The target is a copper-binding protein from Burkholderiales.

Target sequence: MSIIKFLALSIFTAAAFHTAIAADHSMSATASASANSTNSDMTDGEVKKIDKSANKITLKHGDIKNLDMPGMTMVFRLKDPAVLDTFKVGDKVKFKAEKADGAIFATEIQVAK

Starting minibinder: PPPVEEVTARDILELLEALRRDGLRGMVQQMLDVVEEGDERSARLAYNWFRREYLRWRRRRAQ

In silico complex, binder last:
Amino acid sequence: MSIIKFLALSIFTAAAFHTAIAADHSMSATASASANSTNSDMTDGEVKKIDKSANKITLKHGDIKNLDMPGMTMVFRLKDPAVLDTFKVGDKVKFKAEKADGAIFATEIQVAK
Amino acid sequence: PPPVEEVTARDILELLEALRRDGLRGMVQQMLDVVEEGDERSARLAYNWFRREYLRWRRRRAQ
């Protein structure tokens, strides 16, 4: 069960030995203009972890139909890091996901009731 | 495509190596994040999804 996590962590740790890796934000697609989306186009999720230093949020989410992705726990990057201050672990959220070069981004995220 | 229950750690490592070799750093990082932060089922589901995306990416590049 933990073998998958153990092996991947070892590989990641070894790659982090190099210094001087410049933070390269090459995925700055500013697609914030989805003006007439309805809430039925959004995906439900629950916040499992927040990493403000990396601008990432871990969501246990339902099916993402526009990506043909089943429900799972996934890590997403946010466009605006200040948005992370509005959430806490355990919050129910709704979000939109988009794909860029195969990676997945949460472009709109809000607390849901 | 293999059933989620039959995805192995070896399968995931092979995909990660292929993604890294082809310079798909965003996919590598997101797969690593899921393996670290998600549960085992989520890592297997992510493998299936990213494998499909990688194969689609390769087909576009083969043009």

All structures and changes in binding described here are computed, not measured.

Q: The binder's Leu32 grazes target Ala8 and Phe12, while its Ser42 rests on target Thr73 and hydrogen-bonds to that backbone. What does L32W+S42L do?

A: Predicted affinity holds steady, and the starting design stays. Trp32 meets target Ala8 and Ile11, and Leu42 touches Thr73 without the hydrogen bond. Added nonpolar contact may offset that loss.

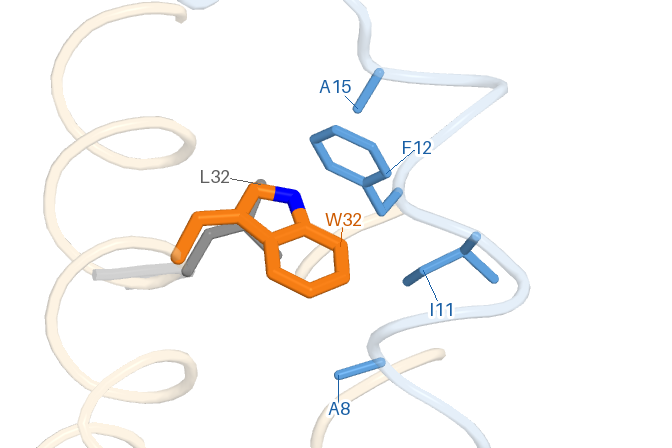
L32W near target Ala8, Ile11 and Phe12, with the old side chain gray, the new one orange and target residues blue. Only one of the repeated predictions is pictured each time, with dashes for its possible hydrogen bonds; some don't hold up in repeat predictions, and the text doesn't count them.

Q: Binder Gln30 lies against target Met74 and Ile104, hydrogen-bonding to the backbone of Val75 and Ile104. Binder Val35 contacts target Ile4 and Ala8. How does Q30K+V35D fare?

A: It is a large predicted loss, and the complex cannot be modelled reliably. Either new charge could suit its largely nonpolar surroundings poorly.

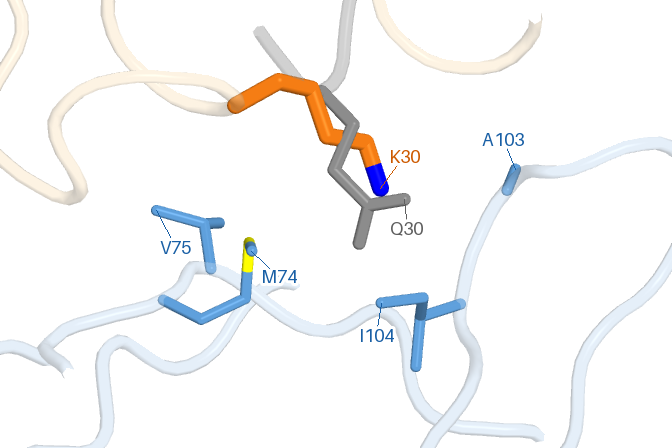
Q30K beside target Met74, Val75 and Ile104.

Q: Binder Gln29 brushes target Lys56 and Arg77. Binder Trp49 covers target Leu67, Met69, Lys99 and Ile104, hydrogen-bonding to the Leu67 backbone. What comes of Q29Y+W49T?

A: The pair is predicted to be harmless but no help. Tyr29 only skims Arg77, and little Thr49 makes faint contacts. Binder Phe50 now reaches target Met74, perhaps compensating for the missing ring.

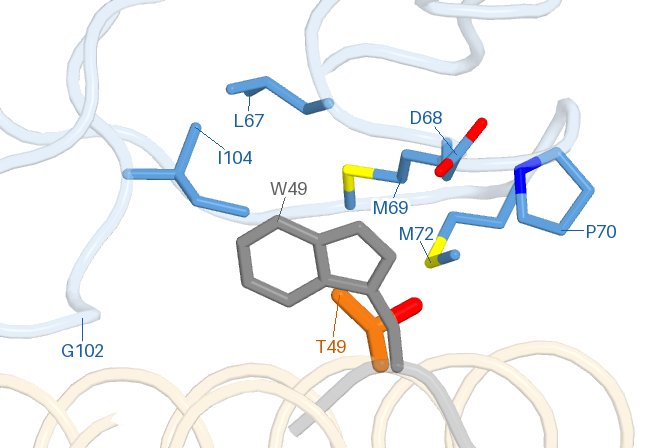
W49T among target Leu67, Met69, Met72 and Ile104.

Q: D22E+W49Y changes the same tryptophan along with binder Asp22, which has no lasting target contact. What happens?

A: The computed effect is neutral. Glu22 stays clear of the target, while Tyr49 keeps Leu67, Met69 and Ile104 but drops the hydrogen bond. Tryptophan seems dispensable here.

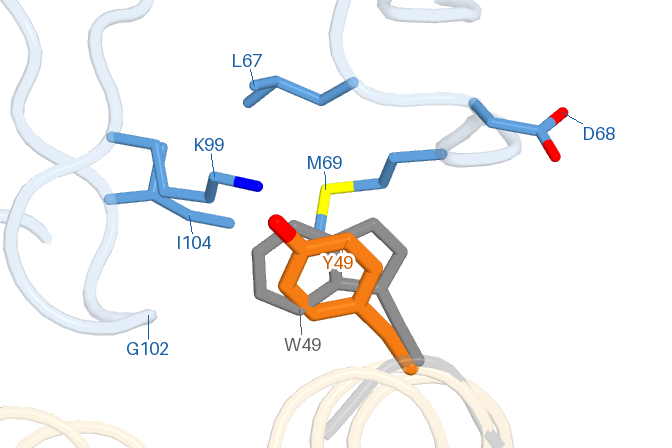
W49Y beside target Leu67, Met69 and Ile104.

Q: Binder Glu40 leans on target Ile4, and Ser42 on target Thr73. What is the effect of E40Y+S42V?

A: Predicted affinity decreases. Tyr40 loses Ile4, Val42 touches Thr73 without a hydrogen bond, and binder Leu45 leaves target Met72. Those last two changes were tolerated with Leu42, so Tyr40 or valine's poor fit in helices may be responsible.

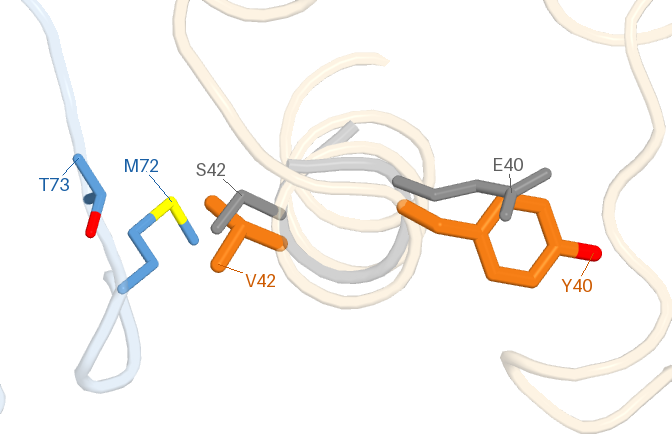
S42V and E40Y, with target Met72 and Thr73.

Q: Binder Glu36 skims target Lys5, Phe50 skims target Met74 and Gly102, and Gln30 bonds to the target backbone. What about Q30H+E36Q+F50W?

A: The set is computed to be unfavorable. His30 keeps the bond to Val75 but not Ile104, Gln36 changes little, and Trp50 spreads over target Lys99, Gly102 and Ile104. The larger rings may fit awkwardly, though neither is tested alone.

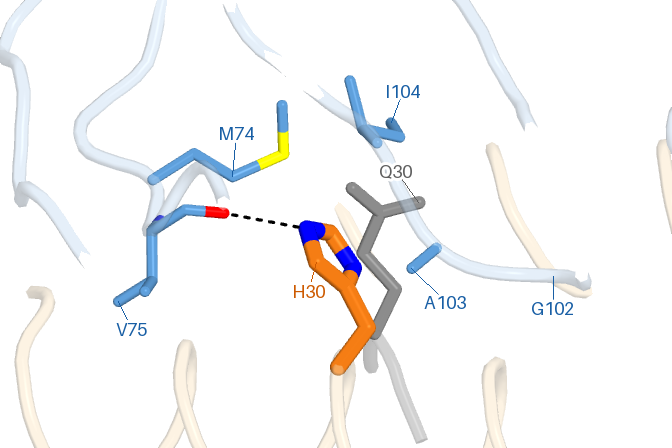
Q30H beside target Met74, Val75 and Ile104.

Q: Binder Val35 contacts target Ile4 and Ala8, and binder Ala46 just reaches target Met72 and Met74. Where does V35A+A46V lead?

A: Predicted affinity is about the same. Ala35 loosens its hold on Ile4 as Val46 settles against both methionines, possibly an even trade of nonpolar contact.

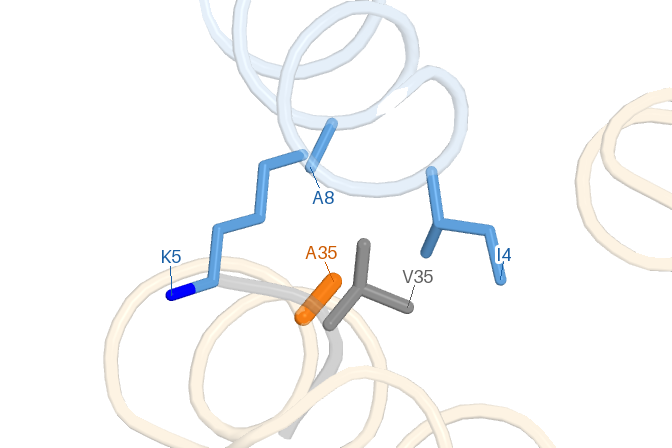
V35A near target Ile4, Lys5 and Ala8.

Q: V35I+S42N again alters the binder residues beside target Ile4, Ala8 and Thr73. What follows?

A: There is no predicted gain or loss, although the binder shifts. Ile35 has no stable contact, while Asn42 keeps the Thr73 backbone bond and adds target Met72. Contact from position 35 appears optional.

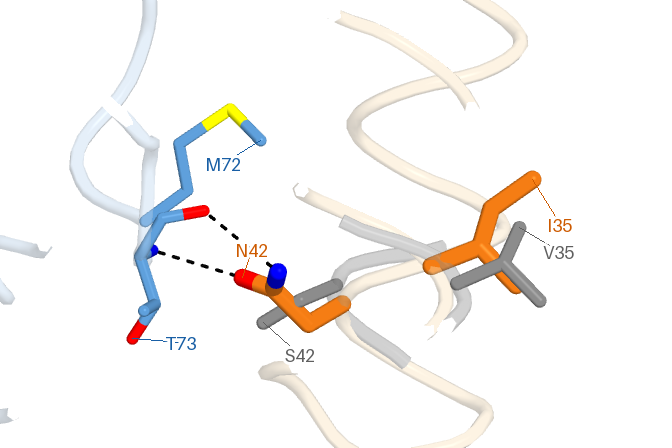
S42N and V35I, with target Met72 and Thr73.

Q: Binder Gly26 lightly touches target Ala103, Glu36 skims target Lys5, and Gly38 makes a backbone hydrogen bond to Lys5. What does G26A+E36R+G38A bring?

A: Predicted affinity increases, making this the best design so far. Ala26 meets target Gly102, Ala38 meets target Thr73, and Arg36 has no steady partner. Alanine may add snug contact and, at 26, steady the helix, but the step cannot apportion credit.

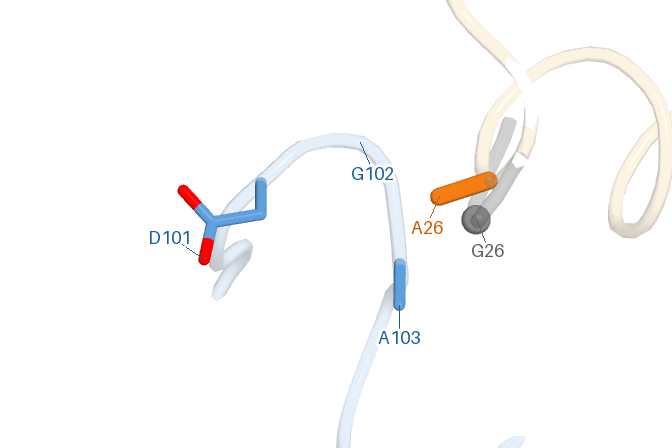
G26A beside target Asp101, Gly102 and Ala103.

Q: Asn48, in the binder's third helix, makes no sustained contact with the target. Does N48L matter?

A: It is predicted to be helpful and is carried forward. Leu48 also stays off the target, so contacts offer no explanation. Leucine favors helices more than asparagine does, which may stabilize the binder.

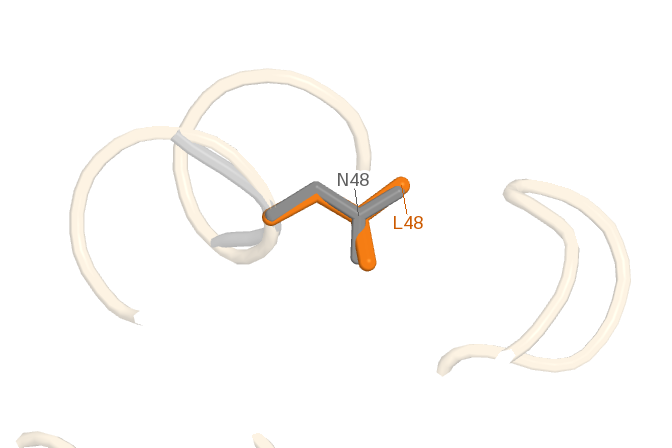
N48L, with no target residue close enough to draw.

Q: Binder Arg25 has no regular target partner, while Ser42 still bonds to target Thr73. How does R25P+S42A turn out?

A: Predicted affinity decreases sharply, and the binder moves. Ala42 hardly reaches Thr73, and Pro25 makes no contact. Since Leu42 managed without the hydrogen bond, proline disrupting the second helix is the likelier cause.

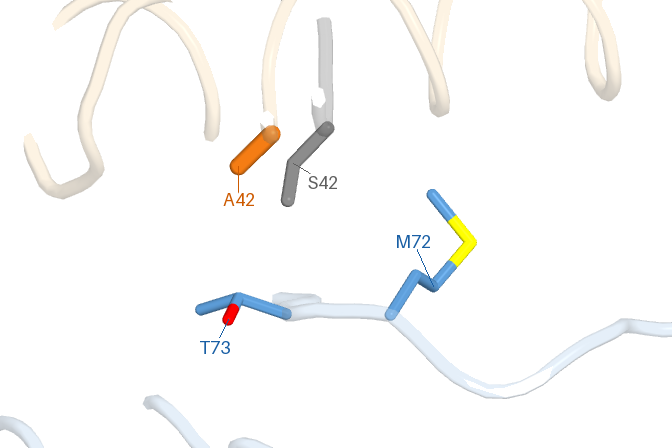
S42A near target Met72 and Thr73.

Q: Binder Asp11 has no steady target contact, and Gln29 brushes target Lys56 and Arg77. What results from D11H+Q29E?

A: This is a predicted gain, and both replacements join the best design so far. Glu29 forms a salt bridge with Arg77, and binder Ala9 meets target Leu7. An acid plausibly suits this basic patch, though His11, still off the target, may contribute.

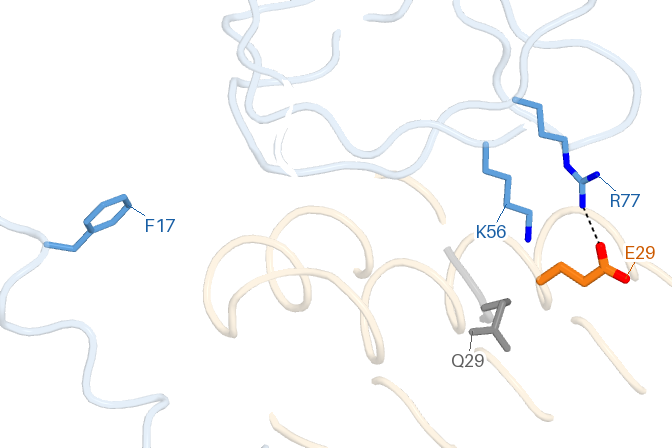
Q29E near target Phe17, Lys56 and Arg77.

Q: Binder Gln30 and Ser42 bond to the target backbone, and Glu53 forms a salt bridge with target Lys99. What does Q30E+S42E+E53M do?

A: It is computed to be strongly unfavorable, with the binder repositioned. Glu30 loses the Val75 bond and Met53 the salt bridge, while Glu42 keeps its Thr73 bond and pairs with target Lys60. The new charge pair apparently cannot offset the other changes.

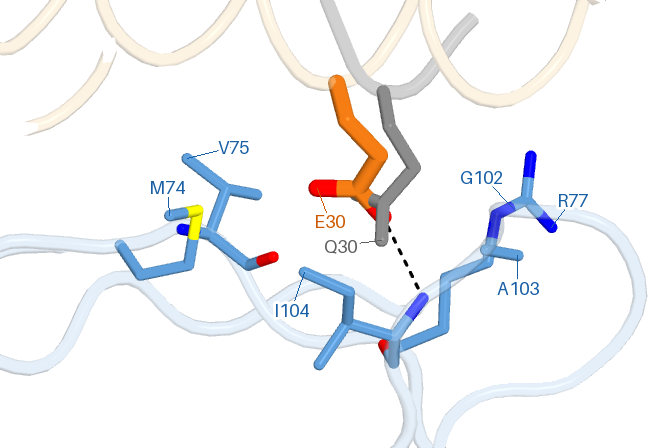
Q30E beside target Val75, Arg77 and Ile104.

Q: Binder Glu5 and Arg41 lack stable target contacts, whereas Gln30 bonds to target Val75 and Ile104. What about E5H+Q30D+R41E?

A: Predicted affinity hardly moves, so nothing is kept. His5 and Glu41 remain unengaged. Asp30 swaps the backbone bonds for salt bridges to target Lys56 and Arg77, seemingly a fair exchange.

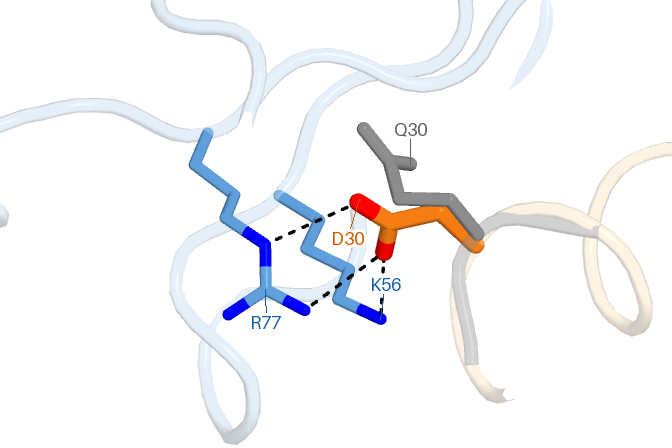
Q30D with target Lys56 and Arg77.

Q: Binder Val34 sits against target Met74, and Arg41 has no steady partner. How does V34L+R41W fare?

A: The pair is predicted to be very harmful. Leu34 still touches Met74 and Trp41 finds no partner, but the binder shifts and its Ala26 leaves target Gly102 and Ala103. Leucine may be too long for this spot, although the tryptophan could also be responsible.

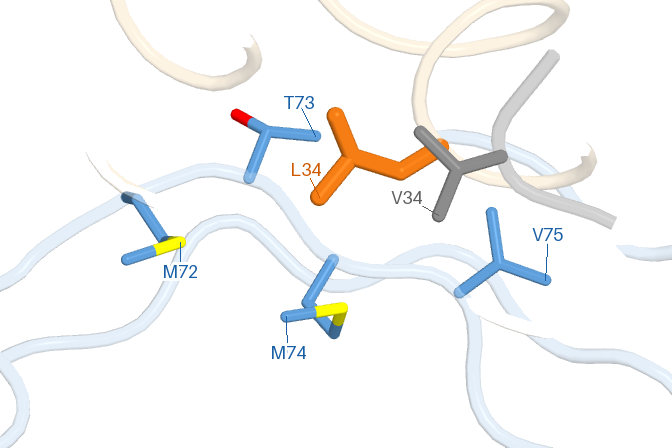
V34L beside target Met72, Thr73, Met74 and Val75.

Q: Binder Ala38 rests on target Thr73. What happens when A38G restores the original glycine?

A: The reversal is predicted to be harmless, with no gain, and Ala38 stays. Gly38 regains its backbone bond to target Lys5. The earlier gain therefore probably owed more to Ala26 or Arg36.

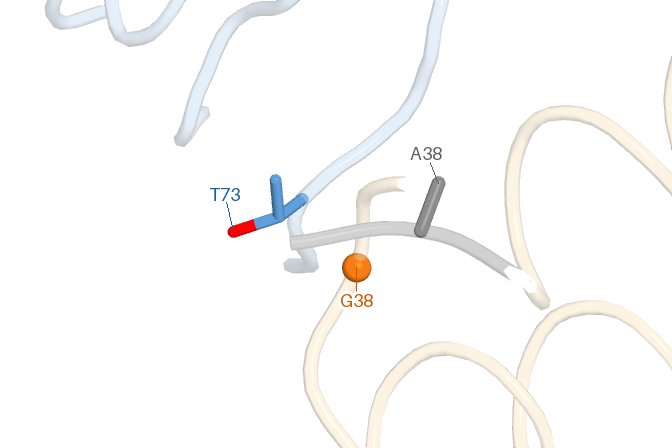
A38G next to target Thr73.

Q: Binder Ala26 contacts target Gly102 and Ala103, and Gln30 bonds to the backbone of target Val75 and Ile104. What comes of A26G+Q30E?

A: Predicted affinity is essentially unchanged, and neither replacement is kept. Gly26 makes only light contact, while Glu30 keeps the Ile104 bond and pairs with target Arg77, which may compensate. Glu30 can thus be tolerated, pointing to Glu42, Met53 or the combination as the source of the earlier loss.

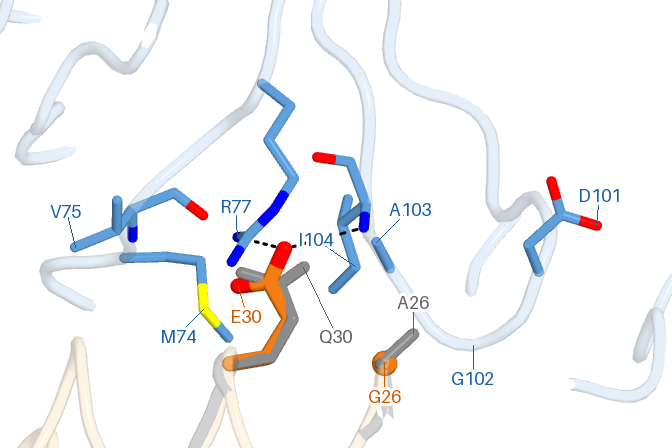
Q30E and A26G near target Arg77, Gly102, Ala103 and Ile104.

The overall best design carries D11H+G26A+Q29E+E36R+G38A+N48L, a large predicted gain over the start, with a confidently modelled interface.

Final sequence: PPPVEEVTARHILELLEALRRDGLRAMVEQMLDVVREADERSARLAYLWFRREYLRWRRRRAQ

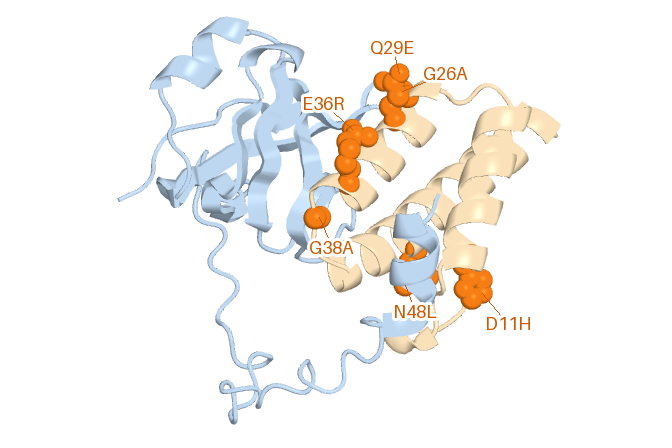
The final complex, with the target pale blue, the binder pale orange and side chains that differ from the start as orange spheres.

The predictions favor a nonpolar center edged with acids. Binder Val34, Leu45, Trp49 and Phe50 cover target Met74, Met72, Met69 and Ile104, with Ala26 against target Gly102 and Ala103. Binder Glu29, Asp33, Glu37 and Glu53 pair with target Arg77, Lys56, Lys49 and Lys99, respectively. Gln30 and Ser42 bond to the target backbone, though an acid at 30, leucine or asparagine at 42, and smaller residues at 49 can be tolerated. Away from the target, helix-friendly Leu48 is favored.

The predictions argue against proline within the second helix, lysine at 30 with aspartate at 35, and added bulk at 34 and 41 or at 30 and 50. They also counsel caution about giving up the acids at 40 and 53. Each warning comes from combined replacements, so no single residue takes the blame.